# Shaping a helical minibinder against PemK

The starting design was a 92-residue minibinder set against growth inhibitor PemK, from an unclassified member of the Bacteroidota.

Target sequence: MTISRGDIVEVNFLLPNGDFKPHPVIVLSDTLIQEIDNCFICTMITSKEIDDEASFHLTDNMFSKPPKKKCQVRCQLLTFVPEKQMIRKISSLKKTYVDKIALKVFQTCLSDISDNE

Starting binder: SEEEEIKKIVSKMSLGDKKLVALLGLMGAHMLMQKALQDPSVSKEEVLEILTKILLTARVVASSTDDKLVKFNLSEIEEYYSSFKRKFFDNQ

Modelled complex:
Amino acid sequence: MTISRGDIVEVNFLLPNGDFKPHPVIVLSDTLIQEIDNCFICTMITSKEIDDEASFHLTDNMFSKPPKKKCQVRCQLLTFVPEKQMIRKISSLKKTYVDKIALKVFQTCLSDISDNE
Amino acid sequence: SEEEEIKKIVSKMSLGDKKLVALLGLMGAHMLMQKALQDPSVSKEEVLEILTKILLTARVVASSTDDKLVKFNLSEIEEYYSSFKRKFFDNQ
């Protein structure tokens, strides 16, 4: 199954406690990474009511198939996941919002700018 | 010592560099644990050695900054490490 940047997929994620648990993620890598390394780069989605500097709150208009529960992207939880651990495609986000999420992930995880304040 | 050498390097790092090292440490811990669980031929002793180095580095990086995300990534690395040891080296 081919997964594209902007897809929301359920993955069998290895938690730090050693257990695997199905969890939704937003795919941020393009298909080249999937073809070369058999993995994709993603960040976690949660329905928990958290509002901090790493939150990107999602609204229905951003999705191809809106969820019933409010959810957010956790922009600090950047990771990579082997392709084998993908369970299914759930939905996708419109490109402009994927780009905004990717920028916030960069700002949160990889830059000095957000901490110089 | 190894820790002192790491401290010297870390003292020269930007916050962006510290965030990157903590993020890569967490991704590495996640991947190593995953590989060890899925491939019985993987040396658990070698994985533990690598995880120990990842953890040492992450501790030094996290102690050098008040950044919440760096400290969060350390706590996750610590949990991957303790879970790995418990699963493969301690059955108690």

Two binder helices formed most of the interface. Helix 2 ran from the target's C-terminal region, across its Leu78 to Pro82 stretch, to its Leu14 and Phe20. Helix 4 lay against the target's Gln76, Leu77 and the loop around Pro16. All structures and outcomes here were computed, and none was confirmed by experiment.

## Round 1: H30P, E76F, E79V

Binder His30, in helix 2, rested on target Phe13 and Leu14. In helix 4, Glu76 grazed target Pro16, while Glu79 met Pro16 and Asn17. The trio was predicted to be strongly affinity-reducing, and no reliable complex emerged. A mid-helix proline is a plausible culprit, though it was not tested alone.

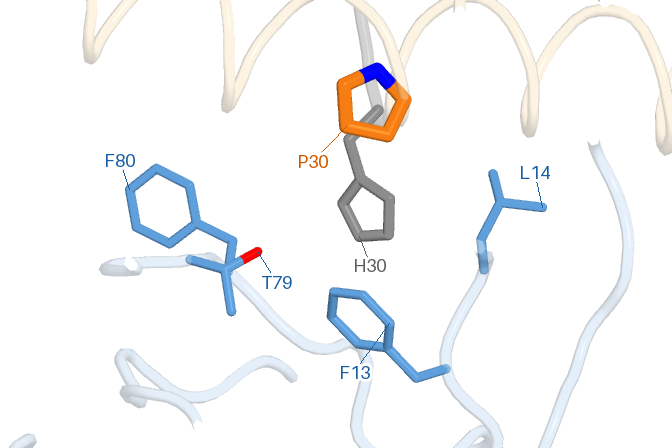
H30P near target Phe13, Leu14 and Phe80, with the old side chain gray, the new one orange and target residues blue. Throughout, dashed lines are the polar contacts of just the one model drawn; the text goes by what most predictions agree on, which may be fewer bonds.

## Round 2: M27F, E79D

Binder Met27, in helix 2, lay on target Thr79 and Phe80, and Glu79 on the target's Pro16 loop. In the model, the pair appeared to weaken binding. The binder's placement became uncertain, leaving no contacts to explain why.

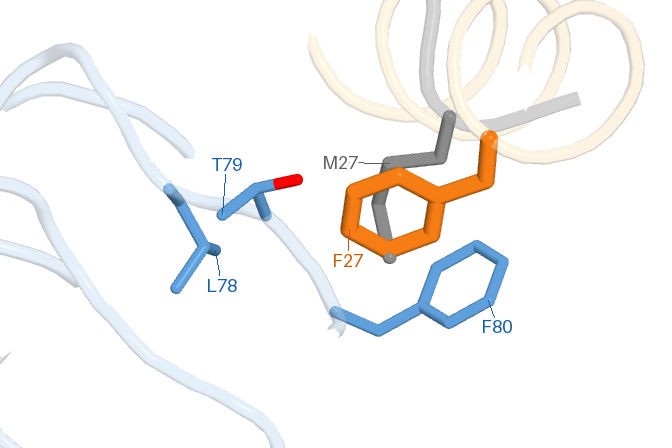
M27F beside target Leu78, Thr79 and Phe80.

## Round 3: M27I

The same methionine, over target Thr79 and Phe80, became isoleucine. Predicted binding was essentially unchanged. Isoleucine kept both contacts, suggesting that another hydrophobic side chain could serve. The starting sequence remained the working design.

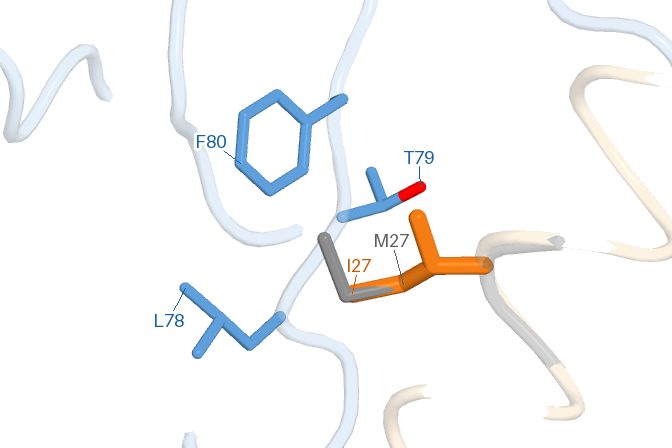
M27I beside target Leu78, Thr79 and Phe80.

## Round 4: Q34L

Binder Gln34, in helix 2, touched target Pro82 and hydrogen-bonded to Gln85. The substitution was predicted to enhance affinity greatly. Leucine gave up that bond but nestled among target Leu14, Phe20, Pro82 and Gln85, a mostly nonpolar patch that probably suited it better than an amide. Q34L entered the working design.

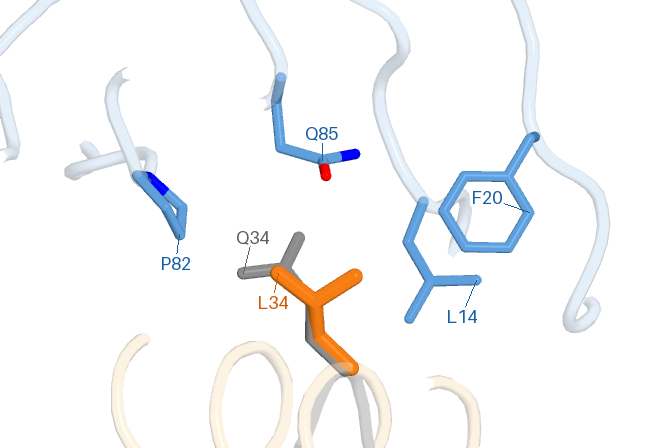
Q34L among target Leu14, Phe20, Pro82 and Gln85.

## Round 5: M33F, D67E

Binder Met33, in helix 2, leaned on target Leu14, and the binder's loop residue Asp67 hydrogen-bonded to the backbone of target Asp115. The modelled pair appeared to bind better, and both were kept. Phe33 also reached target Gly18, while Glu67 retained the backbone bond and added one to target Ser114, despite Asp115's nearby negative charge. Either extra reach could have helped.

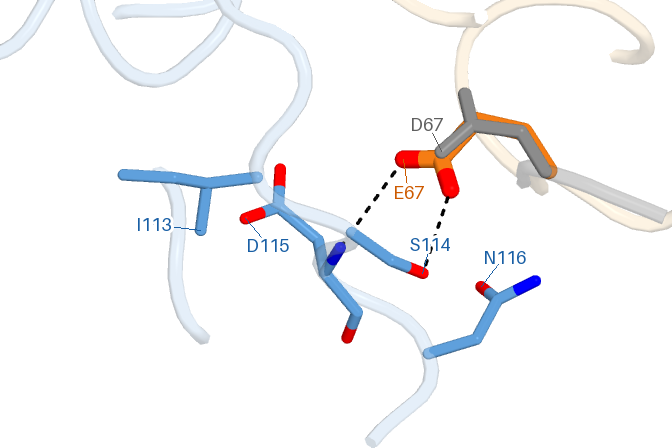
D67E beside target Ser114 and Asp115.

## Round 6: L23F, E67N, Y80E

Binder Leu23, in helix 2, touched target Leu78 and Cys109, and Glu67 held the target's tail. Binder Tyr80, in helix 4, covered target Leu14 to Pro16 and hydrogen-bonded to Leu14's backbone. Predicted binding was severely impaired, with no dependable arrangement. Putting a charge on that nonpolar patch may have been costly, as may crowding at binder position 23.

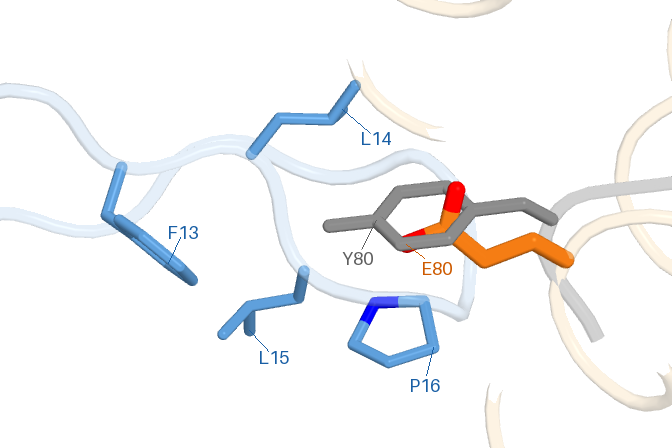
Y80E near target Leu14, Leu15 and Pro16.

## Round 7: L15F, K19M, E79G

Early in helix 2, binder Leu15 touched target Asp112 and Ser114, and Lys19 hydrogen-bonded to the target backbone at Thr108, Ser111 and Ile113. Binder Glu79 bordered the target's Pro16 loop. The set came out as affinity-reducing in the prediction. Met19 lost those bonds, while Phe15 and Gly79 only brushed the target. The lost bonds seem a likely contributor.

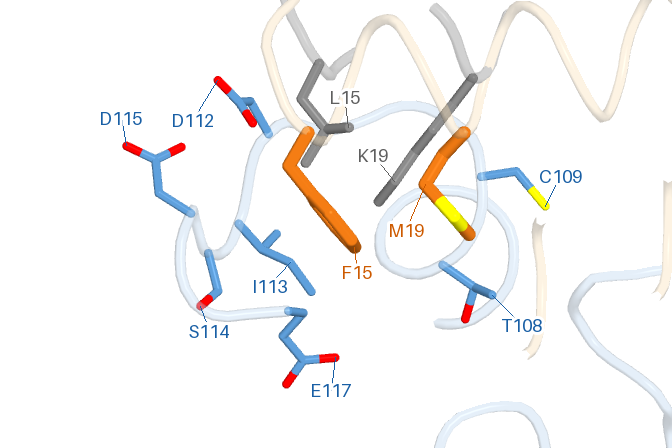
K19M and L15F near target Thr108, Asp112 and Ser114.

## Round 8: E67F, Y80L

Binder Glu67 bonded to target Ser114 and Asp115, and Tyr80 spanned target Leu14 to Pro16. In the model, replacing both left a far weaker binder. Phe67 kept contact without hydrogen bonds, and Leu80 reached only target Pro16, suggesting that leucine covered too little of that patch.

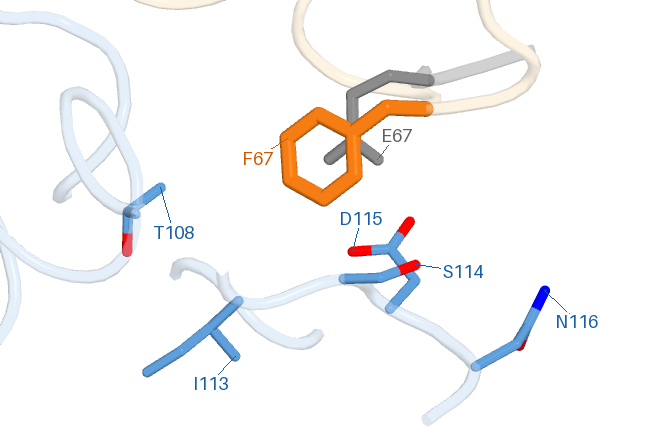
E67F beside target Ser114 and Asp115.

## Round 9: Q38W, E76N, Y80F

Binder Gln38, in helix 2, touched target Lys84 and bonded to Gln85. Binder Glu76 skimmed target Pro16, which Tyr80 covered along with Leu14 and Leu15. Computed binding stayed about level, and nothing was kept. Trp38 lay against target Pro82, Lys84 and Gln85, and Asn76 against target Pro16. Phe80 preserved tyrosine's packing, hinting that the ring mattered more than the hydroxyl.

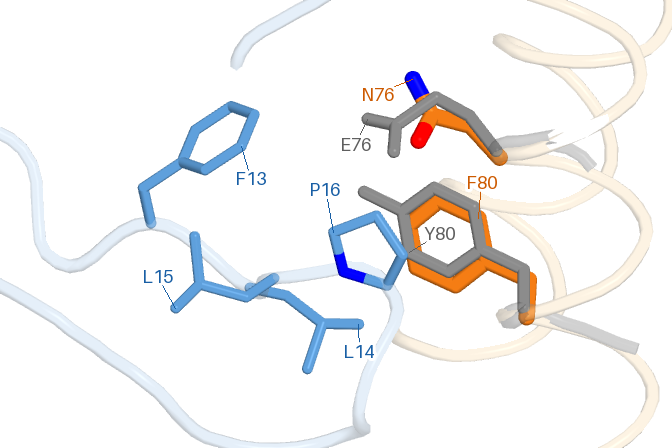
Y80F and E76N near target Leu14, Leu15 and Pro16.

## Round 10: E67G, F72L

Binder Glu67 held target Ser114 and Asp115, while Phe72, in helix 4, sat on target Leu77. The pair was predicted to be roughly affinity-neutral and was not adopted. Both new residues made only glancing contact, so neither the glutamate's bonds nor this ring seemed essential.

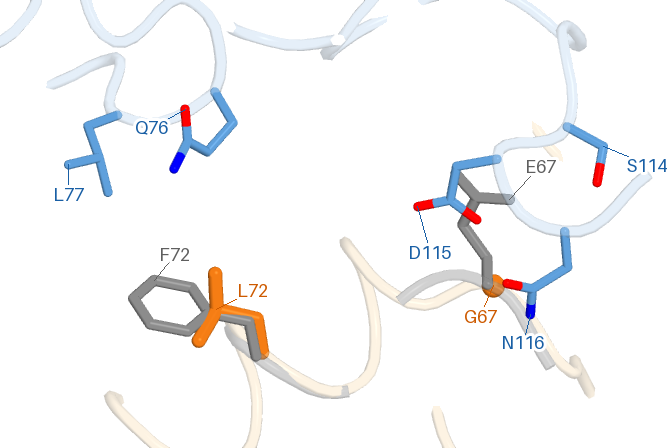
E67G and F72L near target Gln76, Leu77 and Asp115.

## Round 11: S14A, M31S, L37A

The binder's loop residue Ser14 hydrogen-bonded to target Asp112. In helix 2, Met31 covered target Phe80 and Pro82, and Leu37 met target Leu14 and Phe20. The modelled variant appeared to bind much less well. Ala14 hardly reached the target, and Ser31 and Ala37 made no consistent contact, probably leaving hydrophobic surface uncovered.

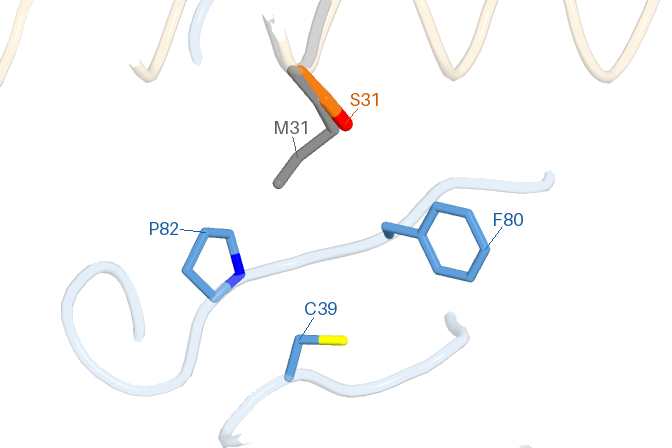
M31S near target Phe80 and Pro82.

## Round 12: L69V

Binder Leu69, in helix 4, touched target Gln76 and Thr108. Expected binding was about the same, so leucine stayed. Valine kept only the Gln76 contact, suggesting some tolerance for a smaller side chain.

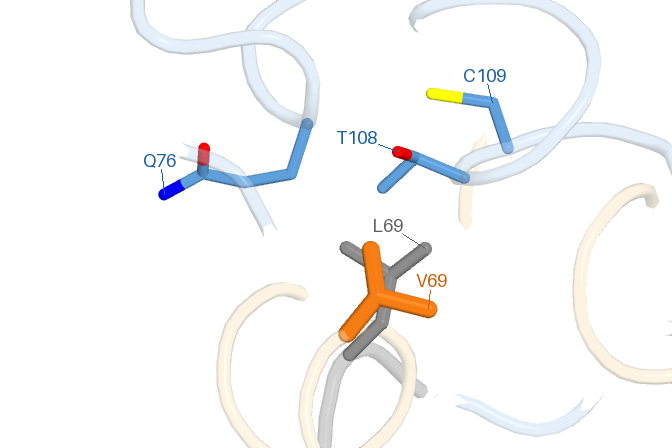
L69V near target Gln76 and Thr108.

## Round 13: F72I

Binder Phe72, resting on target Leu77, became isoleucine. The prediction was a large loss of affinity, and the binder could not be placed reliably. Leucine had been tolerated alongside E67G, so ring loss alone is an unlikely explanation. Isoleucine's branch near the backbone may have fitted this helix poorly.

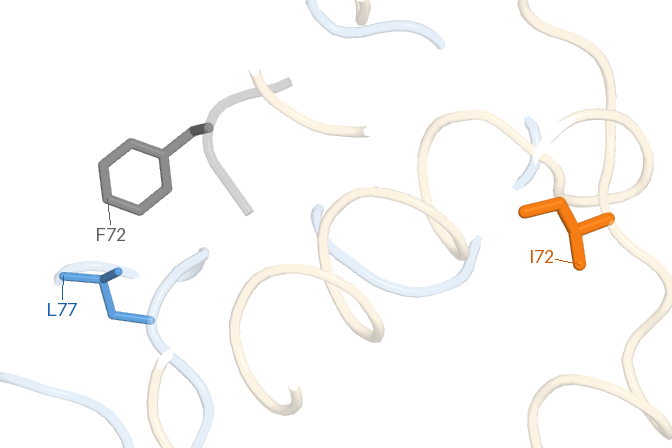
F72I near target Leu77, with the variant laid onto the earlier design's pose.

## Round 14: K19R, L37M

Binder Lys19 bonded to the target backbone at Thr108, Ser111 and Ile113, and Leu37 bridged target Leu14 and Phe20. In the model, these substitutions appeared to weaken binding. Arg19 lost the bond to target Thr108, and Met37 lost touch with target Leu14. Preserving charge and hydrophobicity was apparently not enough without the matching shapes.

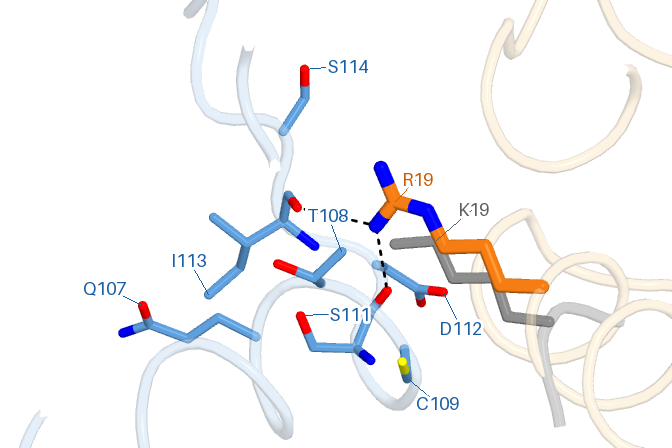
K19R near target Thr108, Ser111 and Ile113.

## Round 15: L26A, L69V, E76W

Binder Leu26, in helix 2, had no lasting target contact. Binder Leu69 touched target Gln76 and Thr108, and Glu76 scarcely reached target Pro16. Predicted binding improved, and all three joined the working design. Trp76 spread across target Phe13, Pro16 and Leu77, while Val69 kept leucine's partners and Ala26 stayed clear. The broad indole ring is the likeliest source of the gain, although it was not isolated.

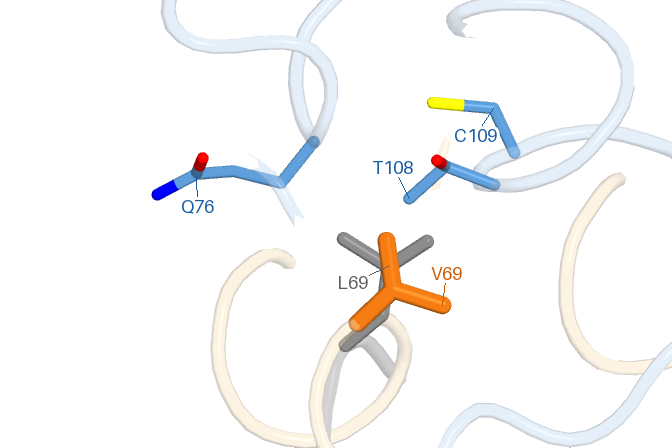
L69V beside target Gln76, Thr108 and Cys109.

## Round 16: L37I, W76F

Binder Leu37 lay on target Leu14 and Phe20, and Trp76 on target Phe13, Pro16 and Leu77. Together the substitutions were predicted to reduce affinity. Ile37 kept both partners, but Phe76 no longer reached target Phe13, which suggests that the larger ring was useful.

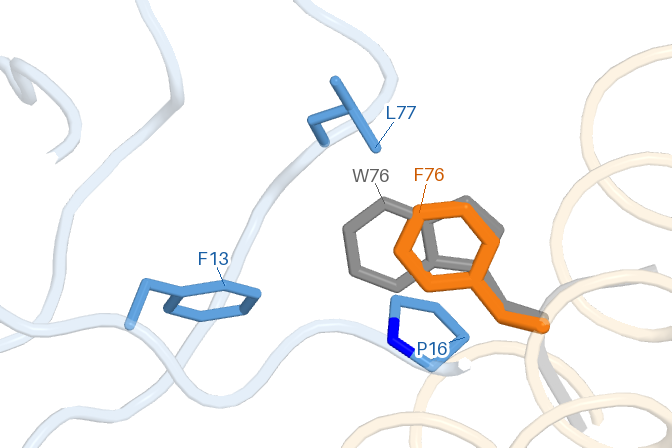
W76F among target Phe13, Pro16 and Leu77.

## Round 17: M27W, E79Q

Binder Met27 lay along target Leu78 to Phe80, and Glu79 against target Pro16 and Asn17. The modelled variant seemed to bind neither better nor worse and was set aside. Trp27 added target Ile41 and a hydrogen bond to Leu78's backbone, while Gln79 lost target Asn17. Gains and losses may have cancelled. Tryptophan's fit also argues against simple bulk as the problem in round 2.

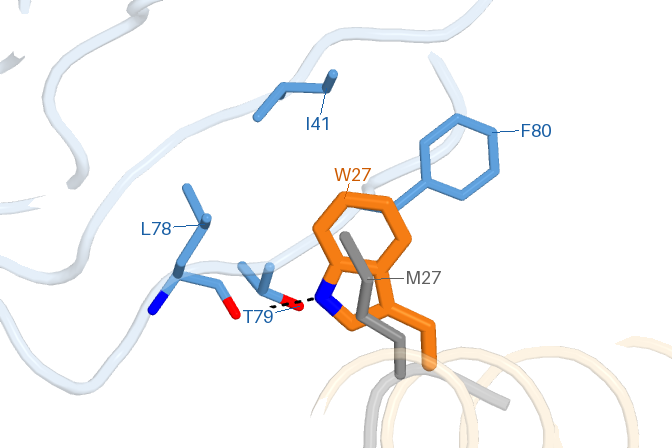
M27W near target Ile41, Leu78, Thr79 and Phe80.

## Round 18: K19I

Binder Lys19 now hydrogen-bonded to the target backbone at Gln107, Thr108, Ser111 and Ile113. With isoleucine there, predicted binding was badly impaired. Ile19 touched only target Cys109, and binder Leu15, Gly16 and Leu20 also lost contacts. Lysine's ammonium group probably capped exposed carbonyls at the end of the target helix, which a hydrocarbon cannot do.

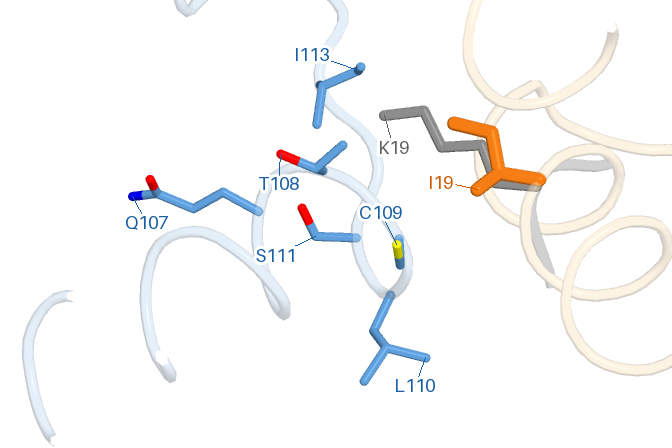
K19I near target Gln107, Thr108, Cys109, Ser111 and Ile113.

## What PemK wants from a binder

The best design came from round 15 and carried L26A, M33F, Q34L, D67E, L69V and E76W. It was predicted to bind far better than the start, with a confidently modelled interface.

Final binder: SEEEEIKKIVSKMSLGDKKLVALLGAMGAHMLFLKALQDPSVSKEEVLEILTKILLTARVVASSTDEKVVKFNLSWIEEYYSSFKRKFFDNQ

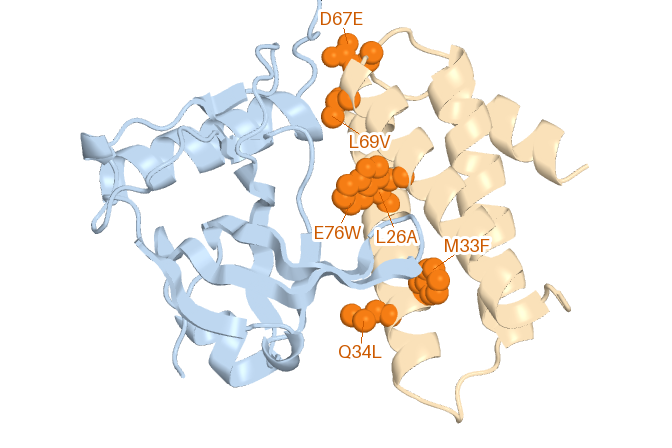
The final complex, with the target pale blue, the binder pale orange and side chains that differ from the start as orange spheres.

The predictions favor a polar anchor beside a broad hydrophobic face. Single substitutions give the clearest evidence: binder Lys19 for the backbone at the end of the target's last helix, and binder Leu34 for the patch around target Leu14, Phe20 and Pro82.

Combined substitutions suggest tryptophan at binder position 76 and an aromatic ring at 80, together covering target Phe13 to Pro16, with substantial nonpolar side chains at binder positions 31, 33 and 37. Binder positions 27, 67 and 69 look more forgiving.

The predictions argue against replacing binder Lys19 or putting isoleucine at 72. More tentatively, they disfavor proline within helix 2, small residues at 31 and 37, and any loss of the ring at 80.